Mutations in a nanobody designed against a LytTR family transcriptional regulator

The target, a LytTR family regulator from Bacillota or possibly one domain of it, has the sequence: MSDCTIAAQVLEKREEPAEYLVDRMIRICRDQLMLPIRQTMERIDCHEICFMESRGHNVYIYTKNREIRIYQKLTDLVDLLPDYFHQCHKSYIVNLEYVVRLERTLLYMADGRMVPVSRTHQAETKEIYENYVNA

The starting nanobody has the sequence: EVQLQESGGGLVQAGGSLRLSCAASGRTNSIVITGWFRQAPGKEREFVAEILWRSDYTYYADSVKGRFTISRDNAKNTVYLQMNSLKPEDTAVYYCAAVGIGPPDWDYWGQGTQVTVSS

Modelled complex:
Amino acid sequence: MSDCTIAAQVLEKREEPAEYLVDRMIRICRDQLMLPIRQTMERIDCHEICFMESRGHNVYIYTKNREIRIYQKLTDLVDLLPDYFHQCHKSYIVNLEYVVRLERTLLYMADGRMVPVSRTHQAETKEIYENYVNA
Amino acid sequence: EVQLQESGGGLVQAGGSLRLSCAASGRTNSIVITGWFRQAPGKEREFVAEILWRSDYTYYADSVKGRFTISRDNAKNTVYLQMNSLKPEDTAVYYCAAVGIGPPDWDYWGQGTQVTVSS
């Protein structure tokens, strides 16, 4: 038995319509994230994602071995993701499974990378991380 | 703190199998990642496999994919490395290691267990 969450990605197209764009919805099932990459849908296990970064109109997904760029808004992703993800900055979502330390305004990731925590997210991030560590 | 103890090393013929164990003790709820490294004589220590402590998601070095399997028994705080289709080049001292809450480094290490694969 599995709980699957499907969310429609609304793609705004200013060009002539193409049938293949209708089928490019982002979805998640049992920690498997389906993403539109180039001309295909690629499956990525959420457990391999260390964190995500929004830059301009793109989200960059950082795994141990890859950097994956998708045309997406971070806010459209945050509600889809499993509960071990947390948005700690308007431009960053972290996977708590990879966080080894929180120091004031930085989350230290297990691979040595650091993710900023914005001022408006500091109290919530502290609470969520402490609950996660103590669970 | 976290303490790690390996066991299960030994001598095996090429094509054979061996299972290593790593028992974790101490503050095991502070473990984020555990894994295995190996070091052959005259070579640098190299990554073999790792497993996320909470989700059991796994990563492997390319040289062992399809032959080695890392797994964990949460109830026993023990990590296993099942090594199949062993080759002479797998000969090394195998180390269990962990990343804990704190510095983002592999700070916890076992003493190592020798694996020797004869041709």
């Amino acid at each position: 038995m599995s709980d699957c969450t499907i969310a429609a990605q609304v793609l705004e197209k200013r060009e002539e319509p193409a049938e293949y764009l209708v089928d490019r919805m982002i979805r998640i099932c049992r920690d498997q994230l389906m993403l539109p990459i180039r001309q295909t849908m690629e499956r990525i296990d959420c457990h391999e994602i260390c964190f995500m970064e929004s830059r301009g109109h793109n989200v960059y997904i950082y795994t141990k071995n890859r950097e994956i760029r998708i045309y997406q808004k971070l806010t459209d992703l945050v509600d889809l993701l499993p509960d071990y993800f947390h948005q700690c900055h308007k431009s960053y979502i972290v996977n708590l499974e990879y966080v080894v330390r929180l120091e004031r305004t930085l989350l230290y990731m297990a691979d040595g990378r650091m993710v900023p925590v914005s001022r408006t997210h500091q109290a919530e991030t502290k609470e969520i991380y402490e609950n996660y560590v103590n669970a | 703190e976290v303490q790690l103890q390996e066991s299960g090393g030994g001598l095996v013929q090429a094509g054979g199998s061996l299972r290593l164990s790593c028992a974790a003790s101490g503050r095991t709820n502070s473990i984020v990642i555990t894994g295995w490294f190996r070091q052959a004589p005259g070579k640098e220590r190299e990554f073999v496999a790792e497993i996320l402590w909470r989700s059991d998601y796994t990563y492997y070095a390319d040289s062992v994919k399809g032959r080695f399997t890392i797994s964990r028994d949460n109830a026993k705080n023990t990590v296993y490395l099942q090594m199949n289709s062993l080759k002479p080049e797998d000969t090394a001292v195998y180390y269990c290691a962990a990343v804990g809450i704190g510095p983002p480094d592999w700070d916890y290490w076992g003493q190592g267990t020798q694996v020797t694969v004869s041709s």

The site combines target helices (H47, E48, E97, Y98, Y132, V133) with strand and loop residues (D45, K64, V100, Y108, A110, G112). In the starting binder, V32 of CDR1 rests on target Y98 and V100. CDR2 pairs E50 with target K64 and lays L52, R54, S55, Y57 and Y59 across the helices, while CDR3 meets target V100, G112 and V133 through G102, P104 and I101. Numbering is sequential along each chain and follows no antibody scheme. All structures and binding outcomes here are predicted, and none is measured. Every mutation is in the binder and is judged against the working design, the best so far.

P104I, in CDR3, is predicted to be tolerated. Proline lies against target G112, whereas isoleucine reaches target V100 and Y108. One nonpolar contact seems to substitute for another, and proline is retained.

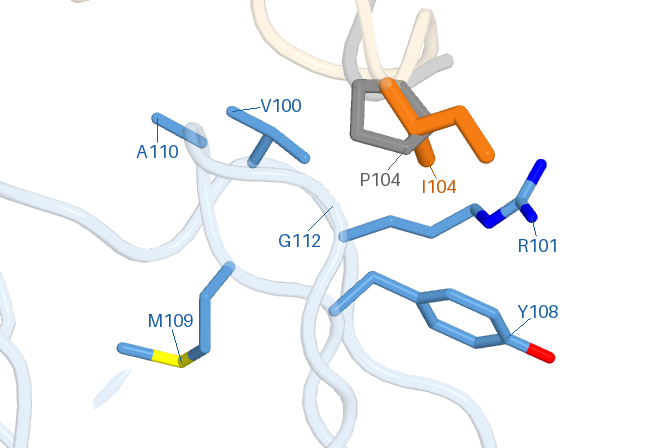
P104I near target V100, Y108 and G112, with the old side chain gray, the new one orange and target residues blue. Here and below, any dashes link polar atoms that lie close in one sampled model; the discussion ignores those that don't recur across predictions.

V32T with R54D is predicted to be severely damaging, and no reliable complex emerges. Threonine puts a hydroxyl where valine met target Y98 and V100. Aspartate, short and negative, is ill suited to replace an arginine that lies along target Y132 and hydrogen bonds to the backbone of Y132 and V133. Either change could be responsible.

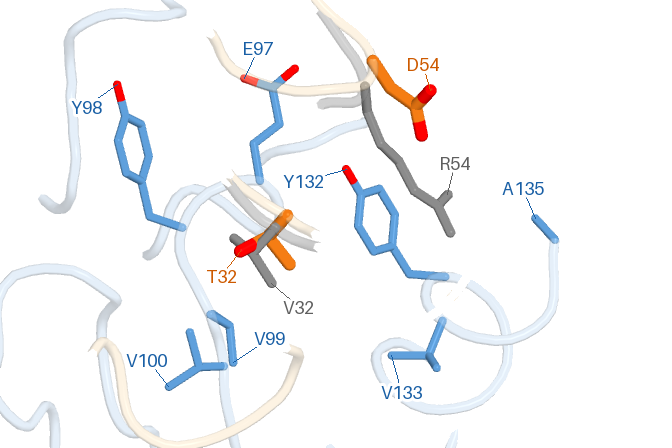
V32T and R54D laid onto the earlier pose, near target Y98, V100, Y132 and V133.

R54Q with P104A is likewise predicted to be highly damaging, leaving the binder's placement uncertain. Glutamine can donate hydrogen bonds but lacks arginine's reach and charge, and alanine offers less surface to target G112. The earlier tolerance at binder position 104 casts suspicion on R54Q, without isolating it.

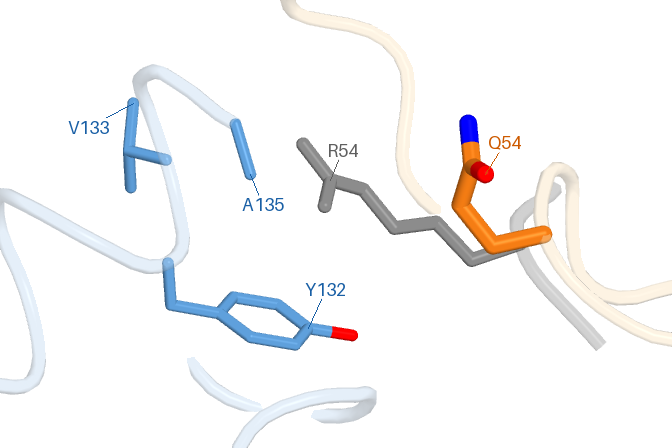
R54Q laid onto the earlier pose, beside target Y132, V133 and A135.

V99I, in CDR3, is predicted to be advantageous and enters the working design. Valine only grazes target V100, and isoleucine grazes target A110 as well. The extra carbon may fill a small nonpolar gap, although both contacts are light.

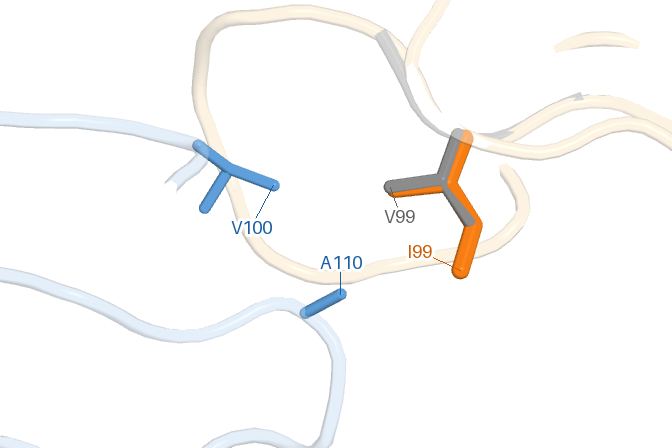
Binder V99I beside target V100 and A110.

For D105G, also in CDR3, the predicted effect is advantageous, and the mutation is kept. Aspartate has no lasting target contact, but glycine forms a backbone hydrogen bond with target A110. Binder I33 now packs against target Y98, I99 against A110 and P104 against Y108, while P104 leaves A110 and R54 loses its bond to the V133 backbone. Glycine's flexibility probably lets the loop settle closer to the target.

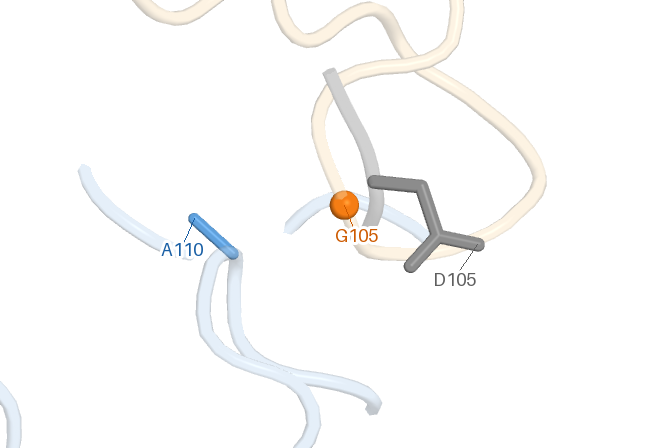
D105G beside target A110.

S55R, in CDR2, is predicted to be severely damaging. In the working design, serine touches target H47 and hydrogen bonds to target E97, but with arginine no dependable pose is found. A positive charge might seem to suit E97, so the likelier problem is lack of room.

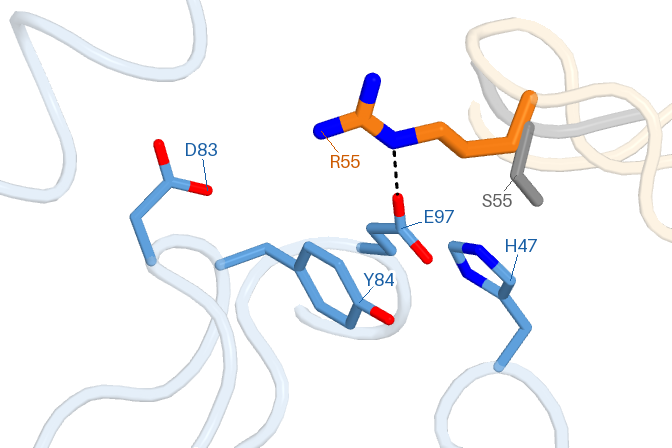
S55R among target H47, D83, Y84 and E97.

The nearby L52F is also predicted to be highly damaging. Leucine fits against target E97 and Y98, whereas the phenylalanine variant cannot be placed with confidence. Both side chains are hydrophobic, which suggests that the larger, rigid ring is a poor match in shape.

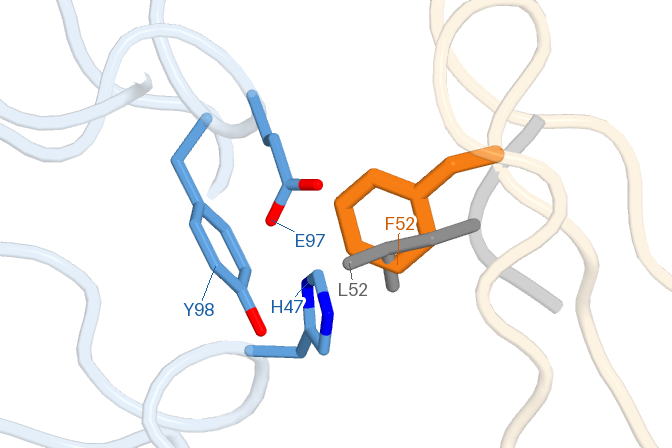
L52F near target H47, E97 and Y98.

Y57G is predicted to be tolerated, and the working design stays as it is. Tyrosine covers target D45, H47 and E48, while glycine merely brushes H47. Binder L52 gains contact with H47 as S55 loses it, R54 packs against target V133, and Y59 exchanges hydrogen bonds to target Y98 and the E48 backbone for one to N65. These adjustments may offset the missing ring.

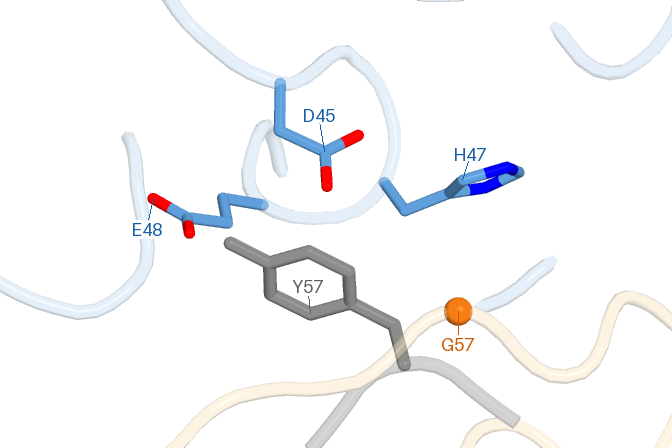
Y57G beside target D45, H47 and E48.

Prediction marks S55H as damaging, though less so than S55R. Histidine packs against target H47 and hydrogen bonds to it, but gives up serine's bond to target E97. Binder R54 regains the target V133 backbone, and Y59 makes the same switch to N65. Both replacements at position 55 are consistent with a need for a small partner for E97.

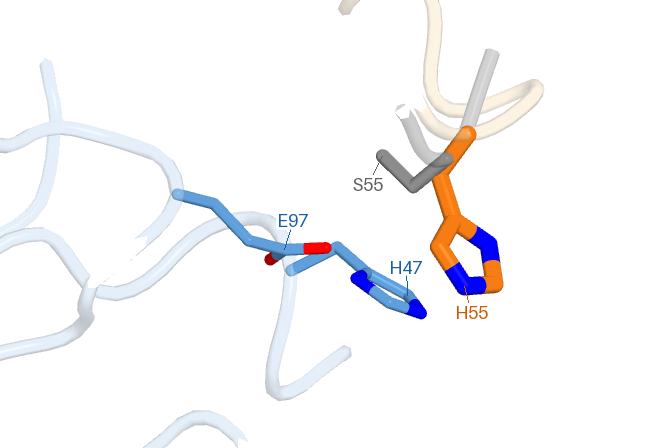
S55H near target H47 and E97.

Together, I101L and P103I in CDR3 are predicted to be advantageous, and both join the working design. Leucine keeps isoleucine's contact with target V133 and adds target V100, while position 103 only skims V100 before and after. Binder Y59 again switches to target N65, a shift that accompanies differing outcomes and so explains little. Leucine's wider contact is a plausible cause, but the two mutations are not separated.

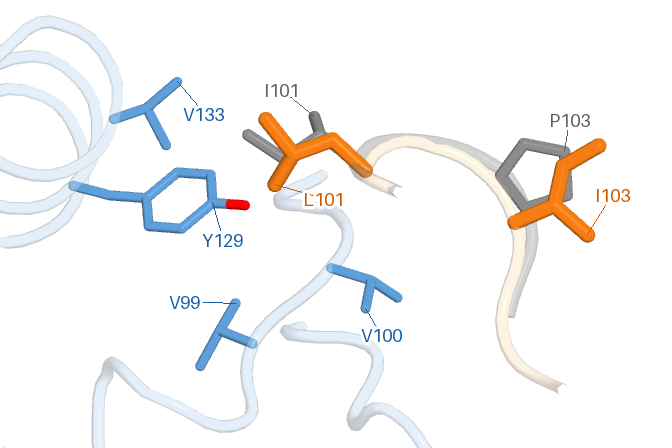
I101L and P103I near target V99, V100, Y129 and V133.

T58A, in CDR2, is predicted to be tolerated but is not adopted. Neither threonine nor alanine makes steady contact with the target, so there is apparently little to gain or lose.

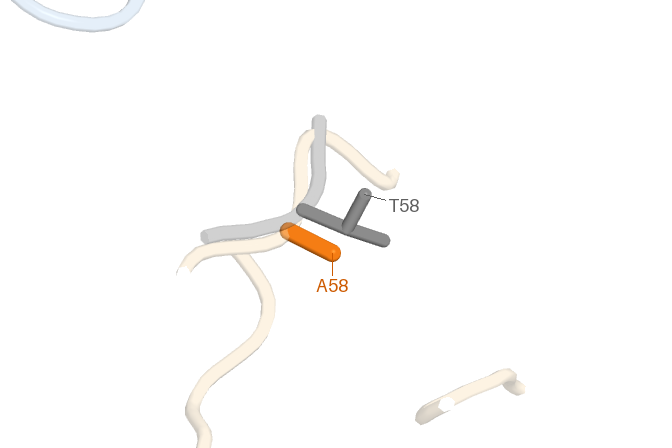
T58A, with no target residue close enough to be drawn.

The pair D56G and G100T is also predicted to be tolerated, leaving the working design unchanged. Binder position 56 in CDR2 stays clear of the target, and position 100 in CDR3 only grazes target V100 with either residue. Both appear peripheral.

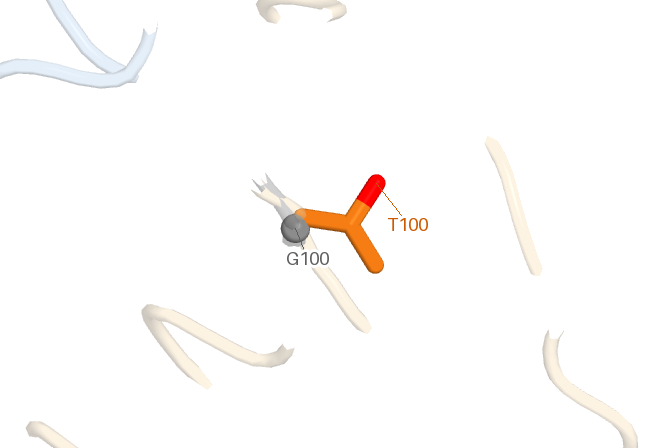
G100T, with no target residue close enough to be drawn.

With L101V, the predicted effect is damaging. Leucine packs against target V100 and V133, but valine makes only glancing contact with V100 and Y129. Binder Y59 also moves from target N65 back to the E48 backbone. The shorter side chain, branched close to the backbone, probably cannot span the hydrophobic patch.

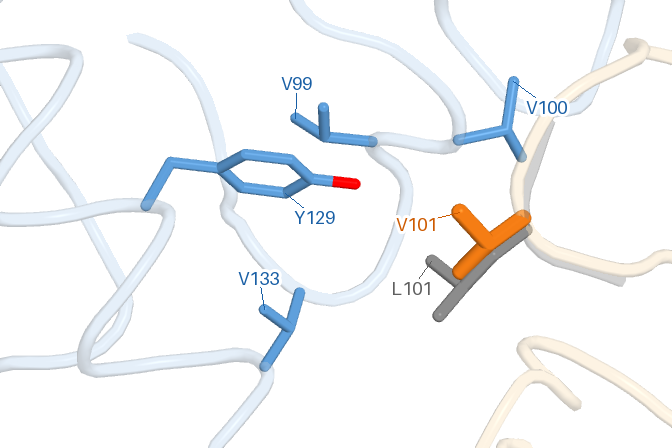
L101V near target V99, V100, Y129 and V133.

R54Q combined with G102Y is predicted to be severely damaging and yields no trustworthy complex. It removes the arginine that engages the backbone of target Y132 and V133, and adds a bulky ring where glycine pairs with the backbone of target V100. Lost hydrogen bonds, crowding or both could account for the result.

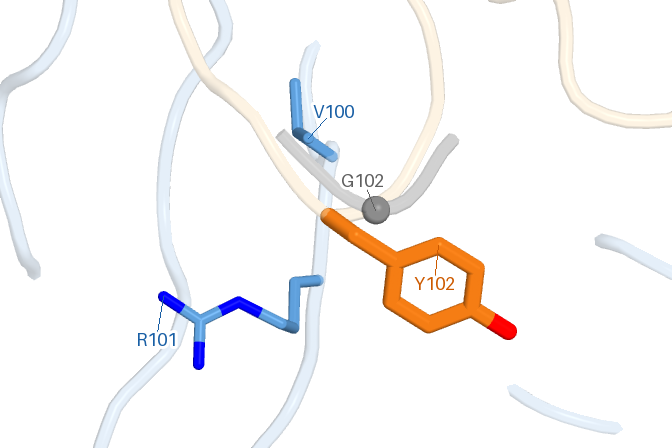
G102Y beside target V100 and R101.

R54Y with L101I is predicted to be strongly damaging. Tyrosine still lies against target Y132 but makes neither of arginine's backbone hydrogen bonds. Isoleucine, like valine, only brushes target V100 and Y129. Earlier working designs carried I101, so the loss of arginine may matter more, though the two effects cannot be divided.

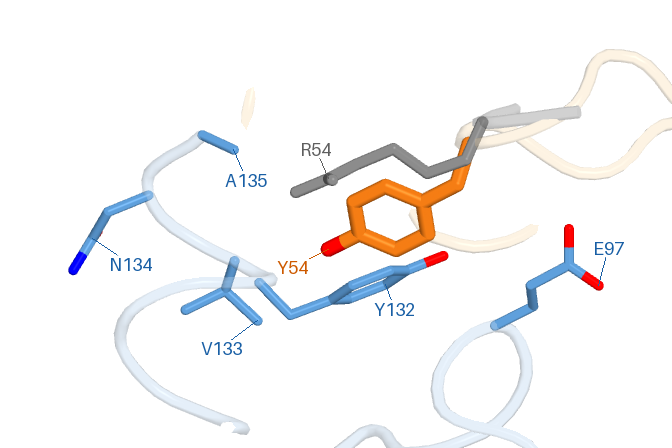
R54Y near target E97, Y132, V133, N134 and A135.

The best design overall carries V99I, I101L, P103I and D105G, all in CDR3. It has a confidently modelled interface and is predicted to be far better than the start. Its sequence is: EVQLQESGGGLVQAGGSLRLSCAASGRTNSIVITGWFRQAPGKEREFVAEILWRSDYTYYADSVKGRFTISRDNAKNTVYLQMNSLKPEDTAVYYCAAIGLGIPGWDYWGQGTQVTVSS

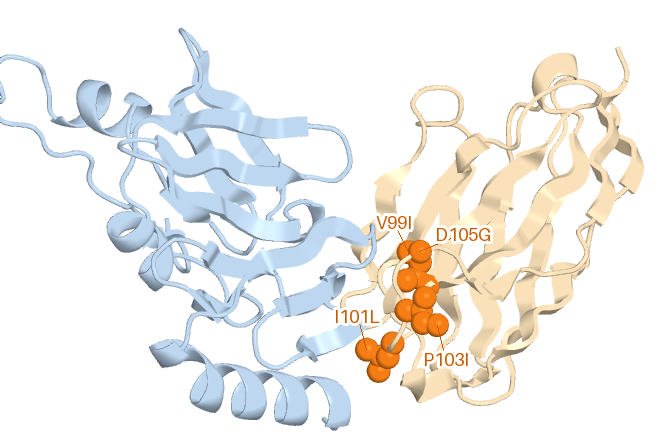
The final complex, with the target pale blue, the binder pale orange and side chains that differ from the start as orange spheres.

Against this target, the predictions favor a CDR3 that combines aliphatic packing with backbone pairing. Binder L101 spans target V100 and V133, I99 meets A110, and P104 lies across V100, Y108 and G112. Glycines at 102 and 105 hydrogen bond to the backbone of target V100 and A110. Binder V32 and I33 extend the nonpolar surface, while F47, E50 and Y59 surround target K64, although of these only V32 is varied, and never alone.

In CDR2, the predictions favor leucine at 52, a small hydrogen bonding residue at 55 for target E97, and arginine at 54 for the backbone of target Y132 and V133. Every design lacking that arginine fares far worse, albeit always with a second mutation. Binder positions 56, 57, 58 and 100 accept the changes tried. The predictions argue against added bulk at 52 or 55 and against shortening the leucine at 101.